# Refining a minibinder against a phage head-to-tail stopper

The target is a head-to-tail stopper protein from an unclassified Caudoviricetes phage, possibly a single domain of it. The binder is a 64-residue miniprotein. Every structure and binding effect described here is a computed prediction, and none has been measured.

Target sequence: MADDFTEAFEEWLTATVTVRTFLGPGPKGPRFTDPVSVGPTEDHPGVMVKDGNRLVRGSDTEERMSDASLVMPLVHAAHFEPESEVTLPDGRVRVVVSRSSDRVGLPLAHCRVVLS

Starting binder: SKKLEEIIEVYEEFMTAAKVMLGGGGEEEDPEQAKIKDPEDREKARTRLKSIFINKVKEILLSN

A model of the two together, with the target as the first chain:
């Protein structure tokens, strides 16, 4: 039955990011995988990069950064362990703060990754 | 009833897709790049999602 919502959703998943997946601490500091590109292929859609809202401005001296987040099909989720480094399409490097999944086993199952 | 349960699931699917695609805050932060959505794309996506929702509900209500 209905994959029409999934199809509409997946059309947004067009971005590619590069990820160095955190593997845990080690004797010489944090360990990471080699960089891997995560993006659209013939078999899977890619990632959607969402910029977060800015905080309401309260002072000119306060530094404000947009939070960023990613949305993706569950197949990509394993790359994004917390503390992994993600390079966005515009070249900015961010760190994974958290990862969560929704609708696992249902239509529109997806993973959301919050970046710092 | 089963029809009601099916409609509720379609609504949850609709709301999930709309939240991800539209409700996130495509607020303008930087004129340079990489905005999640421009207004025309958001309107097209919204129209498509509404059409999908309406058609799925119609199919449920008209089924025997």
């Amino acid at each position: 039955m209905a994959d029409d919502f999934t199809e509409a959703f997946e059309e947004w998943l067009t971005a590619t990011v590069t990820v160095r997946t955190f593997l845990g601490p080690g004797p010489k500091g944090p360990r990471f995988t080699d960089p891997v590109s995560v993006g659209p292929t013939e078999d899977h859609p890619g990632v959607m990069v969402k910029d977060g809202n800015r905080l309401v401005r309260g002072s000119d001296t306060e530094e404000r950064m947009s939070d960023a987040s990613l949305v993706m099909p569950l197949v990509h989720a394993a790359h994004f362990e917390p503390e992994s480094e993600v390079t966005l399409p515009d070249g900015r490097v961010r760190v994974v703060v958290s990862r969560s999944s929704d609708r696992v086993g249902l239509p529109l199952a997806h993973c959301r990754v919050v970046l710092s | 009833s089963k029809k009601l349960e099916e409609i509720i699931e379609v609504y949850e699917e609709f709301m999930t897709a709309a939240k991800v695609m539209l409700g996130g805050g495509g607020e303008e932060e930087d004129p340079e790049q990489a905005k999640i959505k421009d207004p025309e794309d958001r309107e097209k996506a919204r129209t498509r999602l509404k059409s999908i929702f309406i058609n799925k509900v119609k199919e449920i209500l008209l089924s025997n």

Two binder helices surround the target's Phe5, touching it through Val10, Glu13, Phe14, Leu49, Ile52 and Lys56. The first helix also reaches target Phe9, Val71, Arg103 and Leu108. From the second, Arg48 forms a salt bridge with target Glu11, while Ile36 in the connecting loop rests against target Trp12.

Each design mutates the reference, meaning the best binder so far, and its mutations are kept only if it improves on that reference.

## Design 1: Met21→Tyr, Glu29→Gln, Leu49→Tyr

Introducing these mutations is predicted to lower binding. In the reference, binder Met21 sits against target Ala8, Phe9 and Trp12, Leu49 meets target Phe5, and Glu29 has no lasting partner. The variant cannot be placed reliably, so crowding by the tyrosines is only a guess.

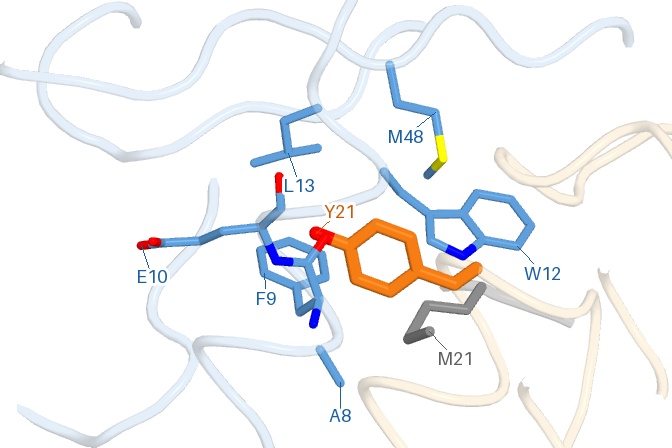
Met21→Tyr overlaid on the earlier pose near target Ala8, Phe9 and Trp12, with the old side chain gray, the new one orange and target residues blue. Throughout, dashed lines are the polar contacts of just the one model drawn; some don't hold up in repeat predictions, and the text doesn't count them.

## Design 2: Lys35→Phe

Relative to the reference, Lys35→Phe seems to favor complex formation in the model. The loop lysine makes no persistent contact, whereas phenylalanine lies against target Met48, Lys50, Val71 and Arg112. Covering this strand surface probably outweighs losses elsewhere, including binder Glu13's salt bridge to target Arg103. This design becomes the reference.

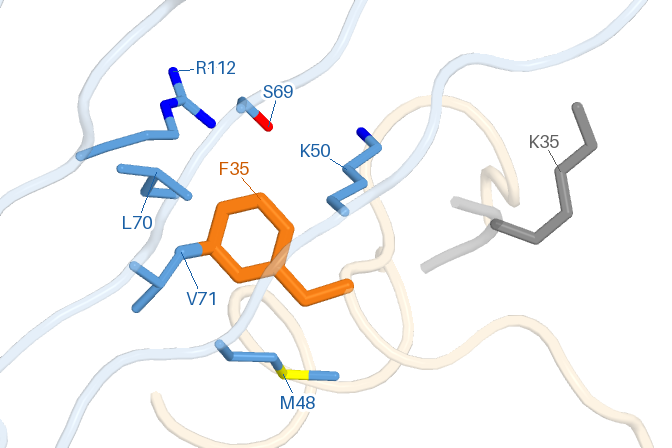
Lys35→Phe near target Met48, Lys50, Val71 and Arg112, with the old binder overlaid on the new pose.

## Design 3: Thr16→Val, Gln33→Glu

Introduced into the reference, this pair produces a predicted gain in binding. Valine keeps threonine's contacts with target Arg103 and Leu108, replacing a hydroxyl with a methyl that may better suit the leucine. Glu33 only grazes target Lys50 and Arg112, while binder Phe35 extends to target Val49, Ser69 and Leu70. Neither mutation can be credited alone, and both carry forward.

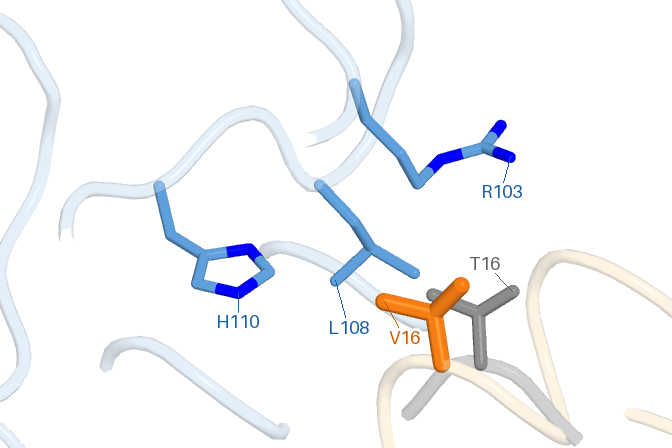
Thr16→Val beside target Arg103, Leu108 and His110.

## Design 4: Glu32→Lys, Lys37→Arg

With these loop mutations, computed affinity declines from the reference. Position 32 keeps its backbone hydrogen bond to target Lys50 but loses a salt bridge to target Arg54. Arg37 gains a hydrogen bond to the target's Asp51 backbone, yet brings its charge close to Lys50. This basic patch may disfavor a more positive loop.

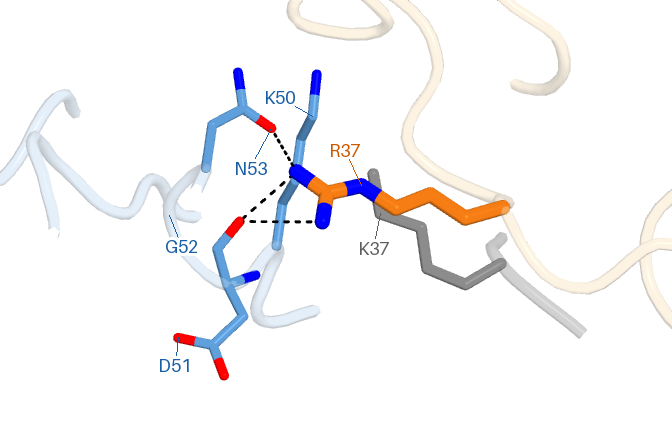
Lys37→Arg beside target Lys50 and Asp51.

## Design 5: Glu9→Asp

Glu9→Asp in the binder is expected to lower affinity. Neither side chain holds a consistent target contact here, although binder Phe35 loses touch with target Arg112. Aspartate's weaker helix preference could matter, but the contacts offer no clear explanation.

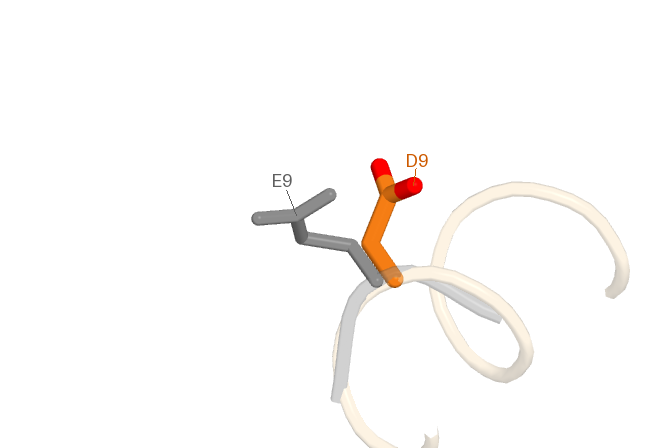
Glu9→Asp, with the old binder overlaid on the new pose and no target residue close enough to draw.

## Design 6: Glu32→Tyr, Phe53→Ile

Introducing this pair is predicted to lower binding sharply. Tyr32 gives up both the hydrogen bond to target Lys50 and the salt bridge to target Arg54, with nothing in return. Position 53 only skims target Phe5 either way. The lost loop contacts are a plausible cause, though Ile53 could also disturb the binder's fold.

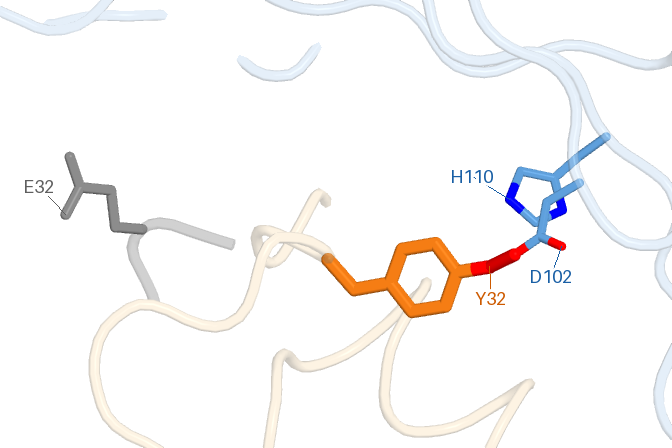
Glu32→Tyr with target Asp102 and His110, the old binder overlaid on the new pose.

## Design 7: Val16→Glu

Relative to the reference, Val16→Glu strongly disfavors the modelled complex. Glutamate still reaches target Arg103 and Leu108, but brings a negative charge near target Asp102. Repulsion and the cost of shielding a charge from water probably both contribute. A nearby arginine does not guarantee a salt bridge.

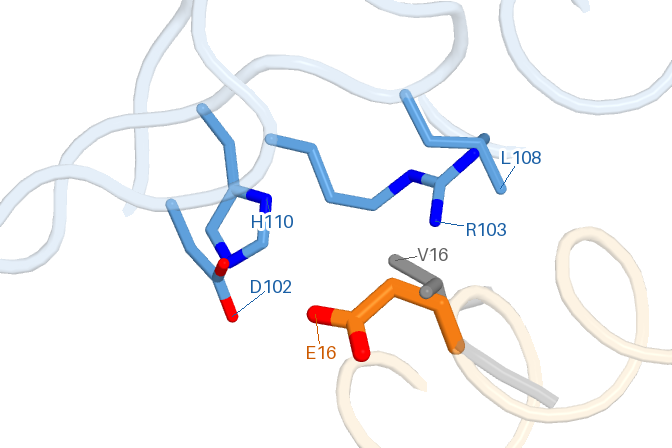
Val16→Glu among target Asp102, Arg103 and Leu108.

## Design 8: Glu13→Lys, Val16→Ile, Gly26→Ala

Together, these mutations produce a large predicted loss in binding. Lys13 turns an unfavorable charge pairing with target Asp3 into a salt bridge, but leaves target Leu108, as does binder Ala17. Ile16 keeps valine's partners, and position 26 stays off the interface. Poorer coverage of Leu108 may contribute, though no mutation is isolated.

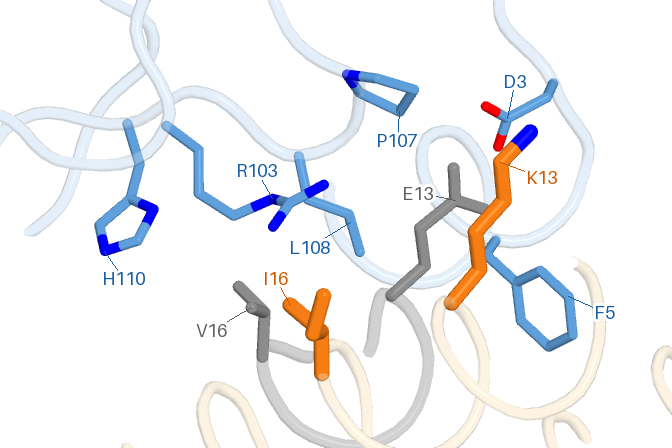
Glu13→Lys and Val16→Ile near target Asp3, Phe5, Arg103 and Leu108.

## Design 9: Arg48→Asn

With Arg48→Asn, computed affinity falls far below the reference. Arginine lies along target Ala8 and pairs with target Glu11, whereas the short, neutral asparagine scarcely reaches either. Binder Phe35 also loses part of its strand contact. The position appears to need length and positive charge.

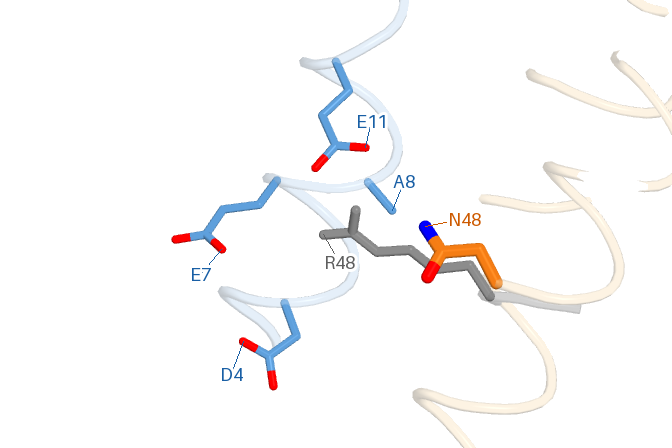
Arg48→Asn opposite target Ala8 and Glu11.

## Design 10: Ile52→Arg

Ile52→Arg in the binder is expected to lower affinity. Arginine retains contact with target Asp4 and Phe5, adding a salt bridge and a hydrogen bond to Asp4. However, binder Leu49 and Lys56 both lose Phe5. The new polar bonds apparently cannot compensate for a disturbed fit around that ring.

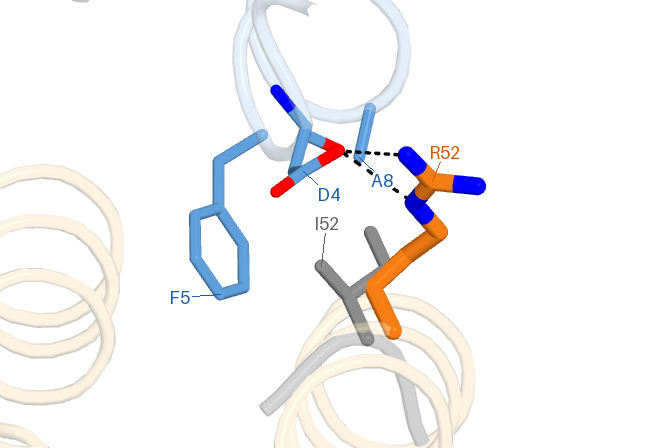
Ile52→Arg beside target Asp4 and Phe5.

## Design 11: Glu13→Gln, Val20→Ile, Phe35→Tyr

Introducing these mutations is predicted to raise binding greatly. Gln13 removes the like charge near target Asp3 while keeping target Phe5, Pro107 and Leu108. Ile20 offers a larger nonpolar side chain to the same target residues, Phe9, Val71 and His110. Tyr35 preserves the ring's contacts and adds hydrogen bonds to target Ser69 and Arg112. Each could help, and all three enter the new reference.

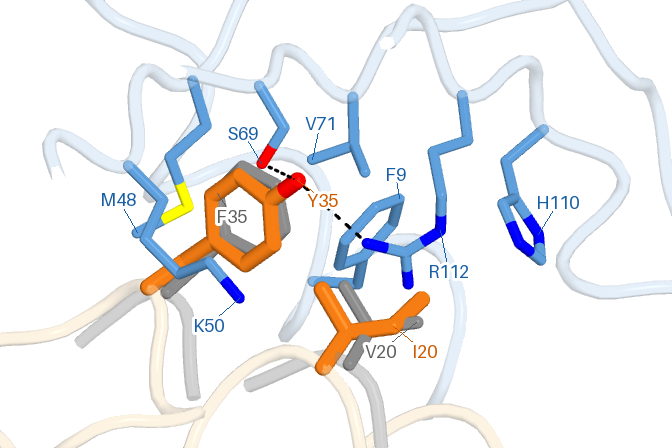
Phe35→Tyr and Val20→Ile against target Phe9, Ser69, Val71, His110 and Arg112.

## Design 12: Ala34→Tyr, Lys56→Arg

Relative to the reference, this pair seems to disfavor the modelled complex. Tyr34, like alanine, only brushes target Lys50. Arg56 trades lysine's contact with target Phe5 for glancing ones along the target's N-terminus. Binder Glu33's salt bridge to Lys50 and Tyr35's hydrogen bond to target Arg112 also disappear, which may add to the loss.

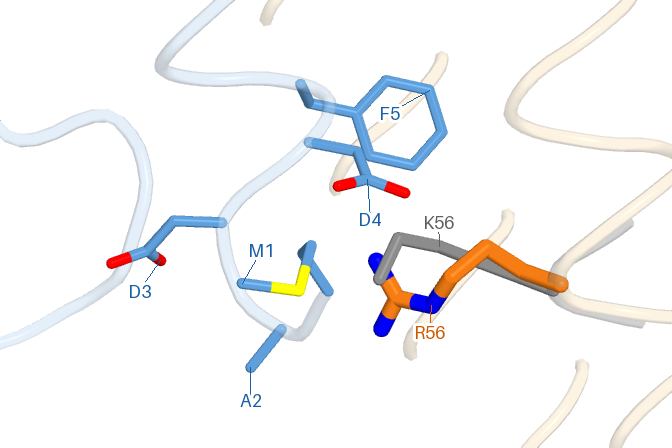
Lys56→Arg near target Met1, Ala2, Asp4 and Phe5.

## Design 13: Gln13→Arg, Glu32→Val, Glu33→Lys

Introduced into the reference, these mutations produce a steep predicted loss in binding. Arg13, like lysine earlier, pairs with target Asp3 but lets go of target Leu108. Position 32 remains marginal, and Lys33 forfeits the salt bridge to target Lys50. Either the helix change or the less acidic loop could be responsible.

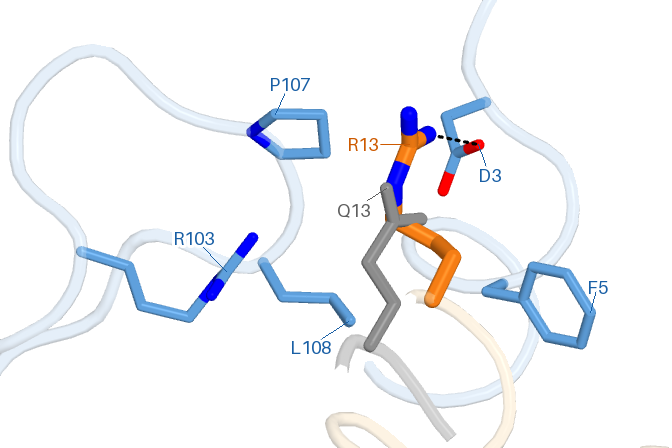
Gln13→Arg near target Asp3, Phe5, Pro107 and Leu108.

## Design 14: Tyr35→His, Lys37→Gln

With this pair, computed affinity declines from the reference. Histidine keeps the hydrogen bond to target Ser69, but its smaller ring no longer reaches target Val49, Leu70 or Arg112. Position 37 stays peripheral, making reduced coverage at position 35 the likelier cause.

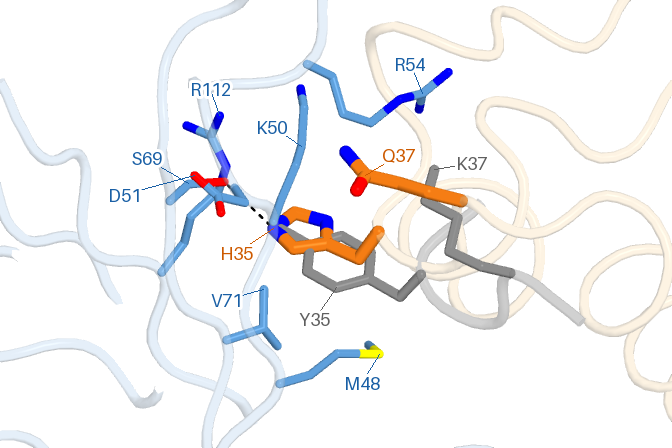
Tyr35→His and Lys37→Gln near target Met48, Lys50, Ser69, Val71 and Arg112.

## Design 15: Arg48→Trp

Arg48→Trp in the binder is expected to lower affinity substantially. Tryptophan touches target Ala8 and Glu11 but cannot form the salt bridge, and binder Tyr35 loses target Ser69. Since both a small and a bulky neutral replacement fare poorly, arginine's charge probably matters.

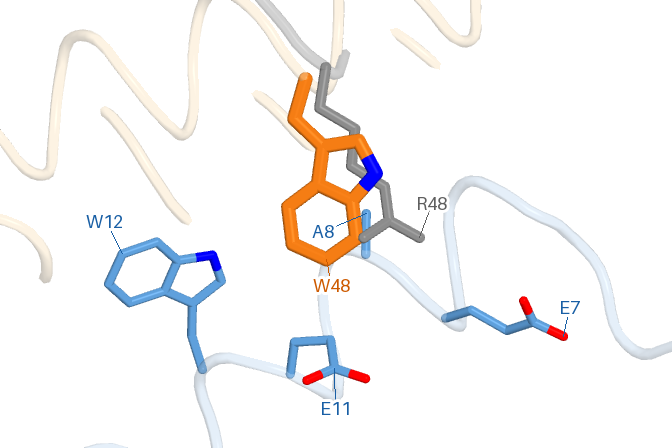
Arg48→Trp opposite target Ala8 and Glu11.

## Design 16: Ile36→Ala

Introducing Ile36→Ala is predicted to weaken binding markedly. Alanine still touches target Trp12, though with less surface to offer, and the adjacent binder Tyr35 loses target Ser69 and Leu70. Isoleucine may both cover Trp12 and hold the loop in position.

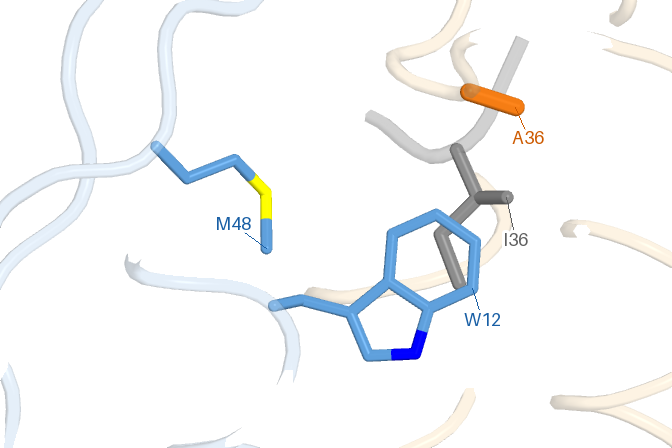
Ile36→Ala beside target Trp12 and Met48.

## Design 17: Gln13→Val

Relative to the reference, Gln13→Val seems to disfavor the modelled complex. Valine keeps target Phe5 and Pro107 but misses target Leu108, and binder Glu33 loses its salt bridge. Lysine and arginine also miss Leu108, suggesting that glutamine's fit matters more than length or hydrophobicity alone.

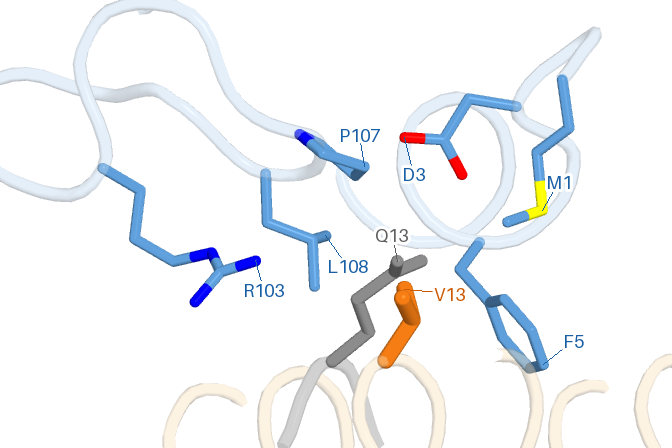
Gln13→Val near target Phe5, Pro107 and Leu108.

## Design 18: Glu32→Pro

Introduced into the reference, Glu32→Pro produces a large predicted loss in binding. Glutamate only grazes target Lys50 here, and proline makes no lasting contact, so direct interactions explain little. Lost negative charge or a constrained loop may shift the binder, whose Gln13, Ile20 and Tyr35 each lose some contact.

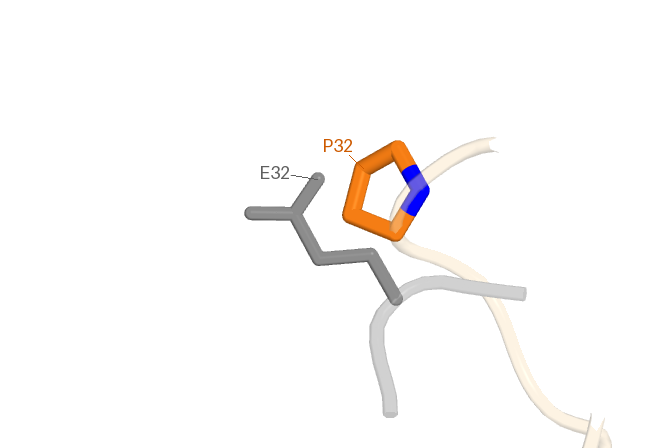
Glu32→Pro, with the old binder overlaid on the new pose and no target residue close enough to draw.

## What this target wants from a binder

The best binder is Design 11, which differs from the start by Glu13→Gln, Thr16→Val, Val20→Ile, Gln33→Glu and Lys35→Tyr. It is predicted to bind far better, with a confidently modelled interface.

Final binder: SKKLEEIIEVYEQFMVAAKIMLGGGGEEEDPEEAYIKDPEDREKARTRLKSIFINKVKEILLSN

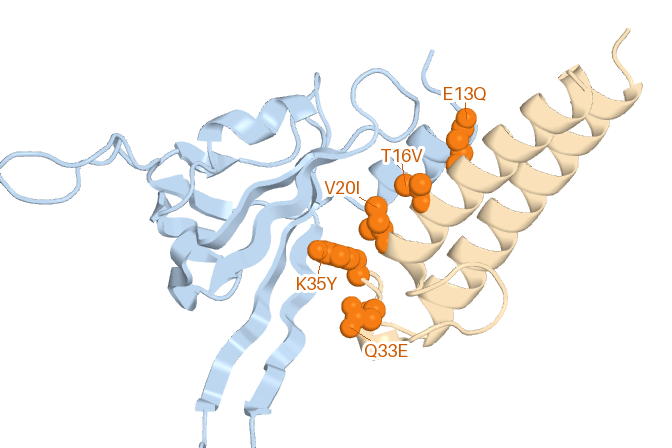
The final complex, with the target pale blue, the binder pale orange and side chains that differ from the start as orange spheres.

The predictions favor a large aromatic at binder position 35, covering the target strands around Met48 and Val71. Tyrosine can also hydrogen-bond to target Ser69 and Arg112. Beside it, they favor Ile36 against target Trp12 and acidic residues at 32 and 33, near target Lys50.

On the helices, they favor retaining binder Val10, Phe14, Leu49 and Ile52 around target Phe5, and Arg48 opposite target Glu11. The best combination also places neutral Gln13 and compact Val16 against target Leu108, with Ile20 over target Phe9 and Val71, although these mutations are never introduced alone.

The predictions argue against a negative charge at binder position 16, a neutral residue at 48, smaller side chains at 35 or 36, and proline or added positive charge in the loop. They also discourage gaining a salt bridge to target Asp3 or Asp4 at the expense of the nonpolar fit around Phe5 and Leu108.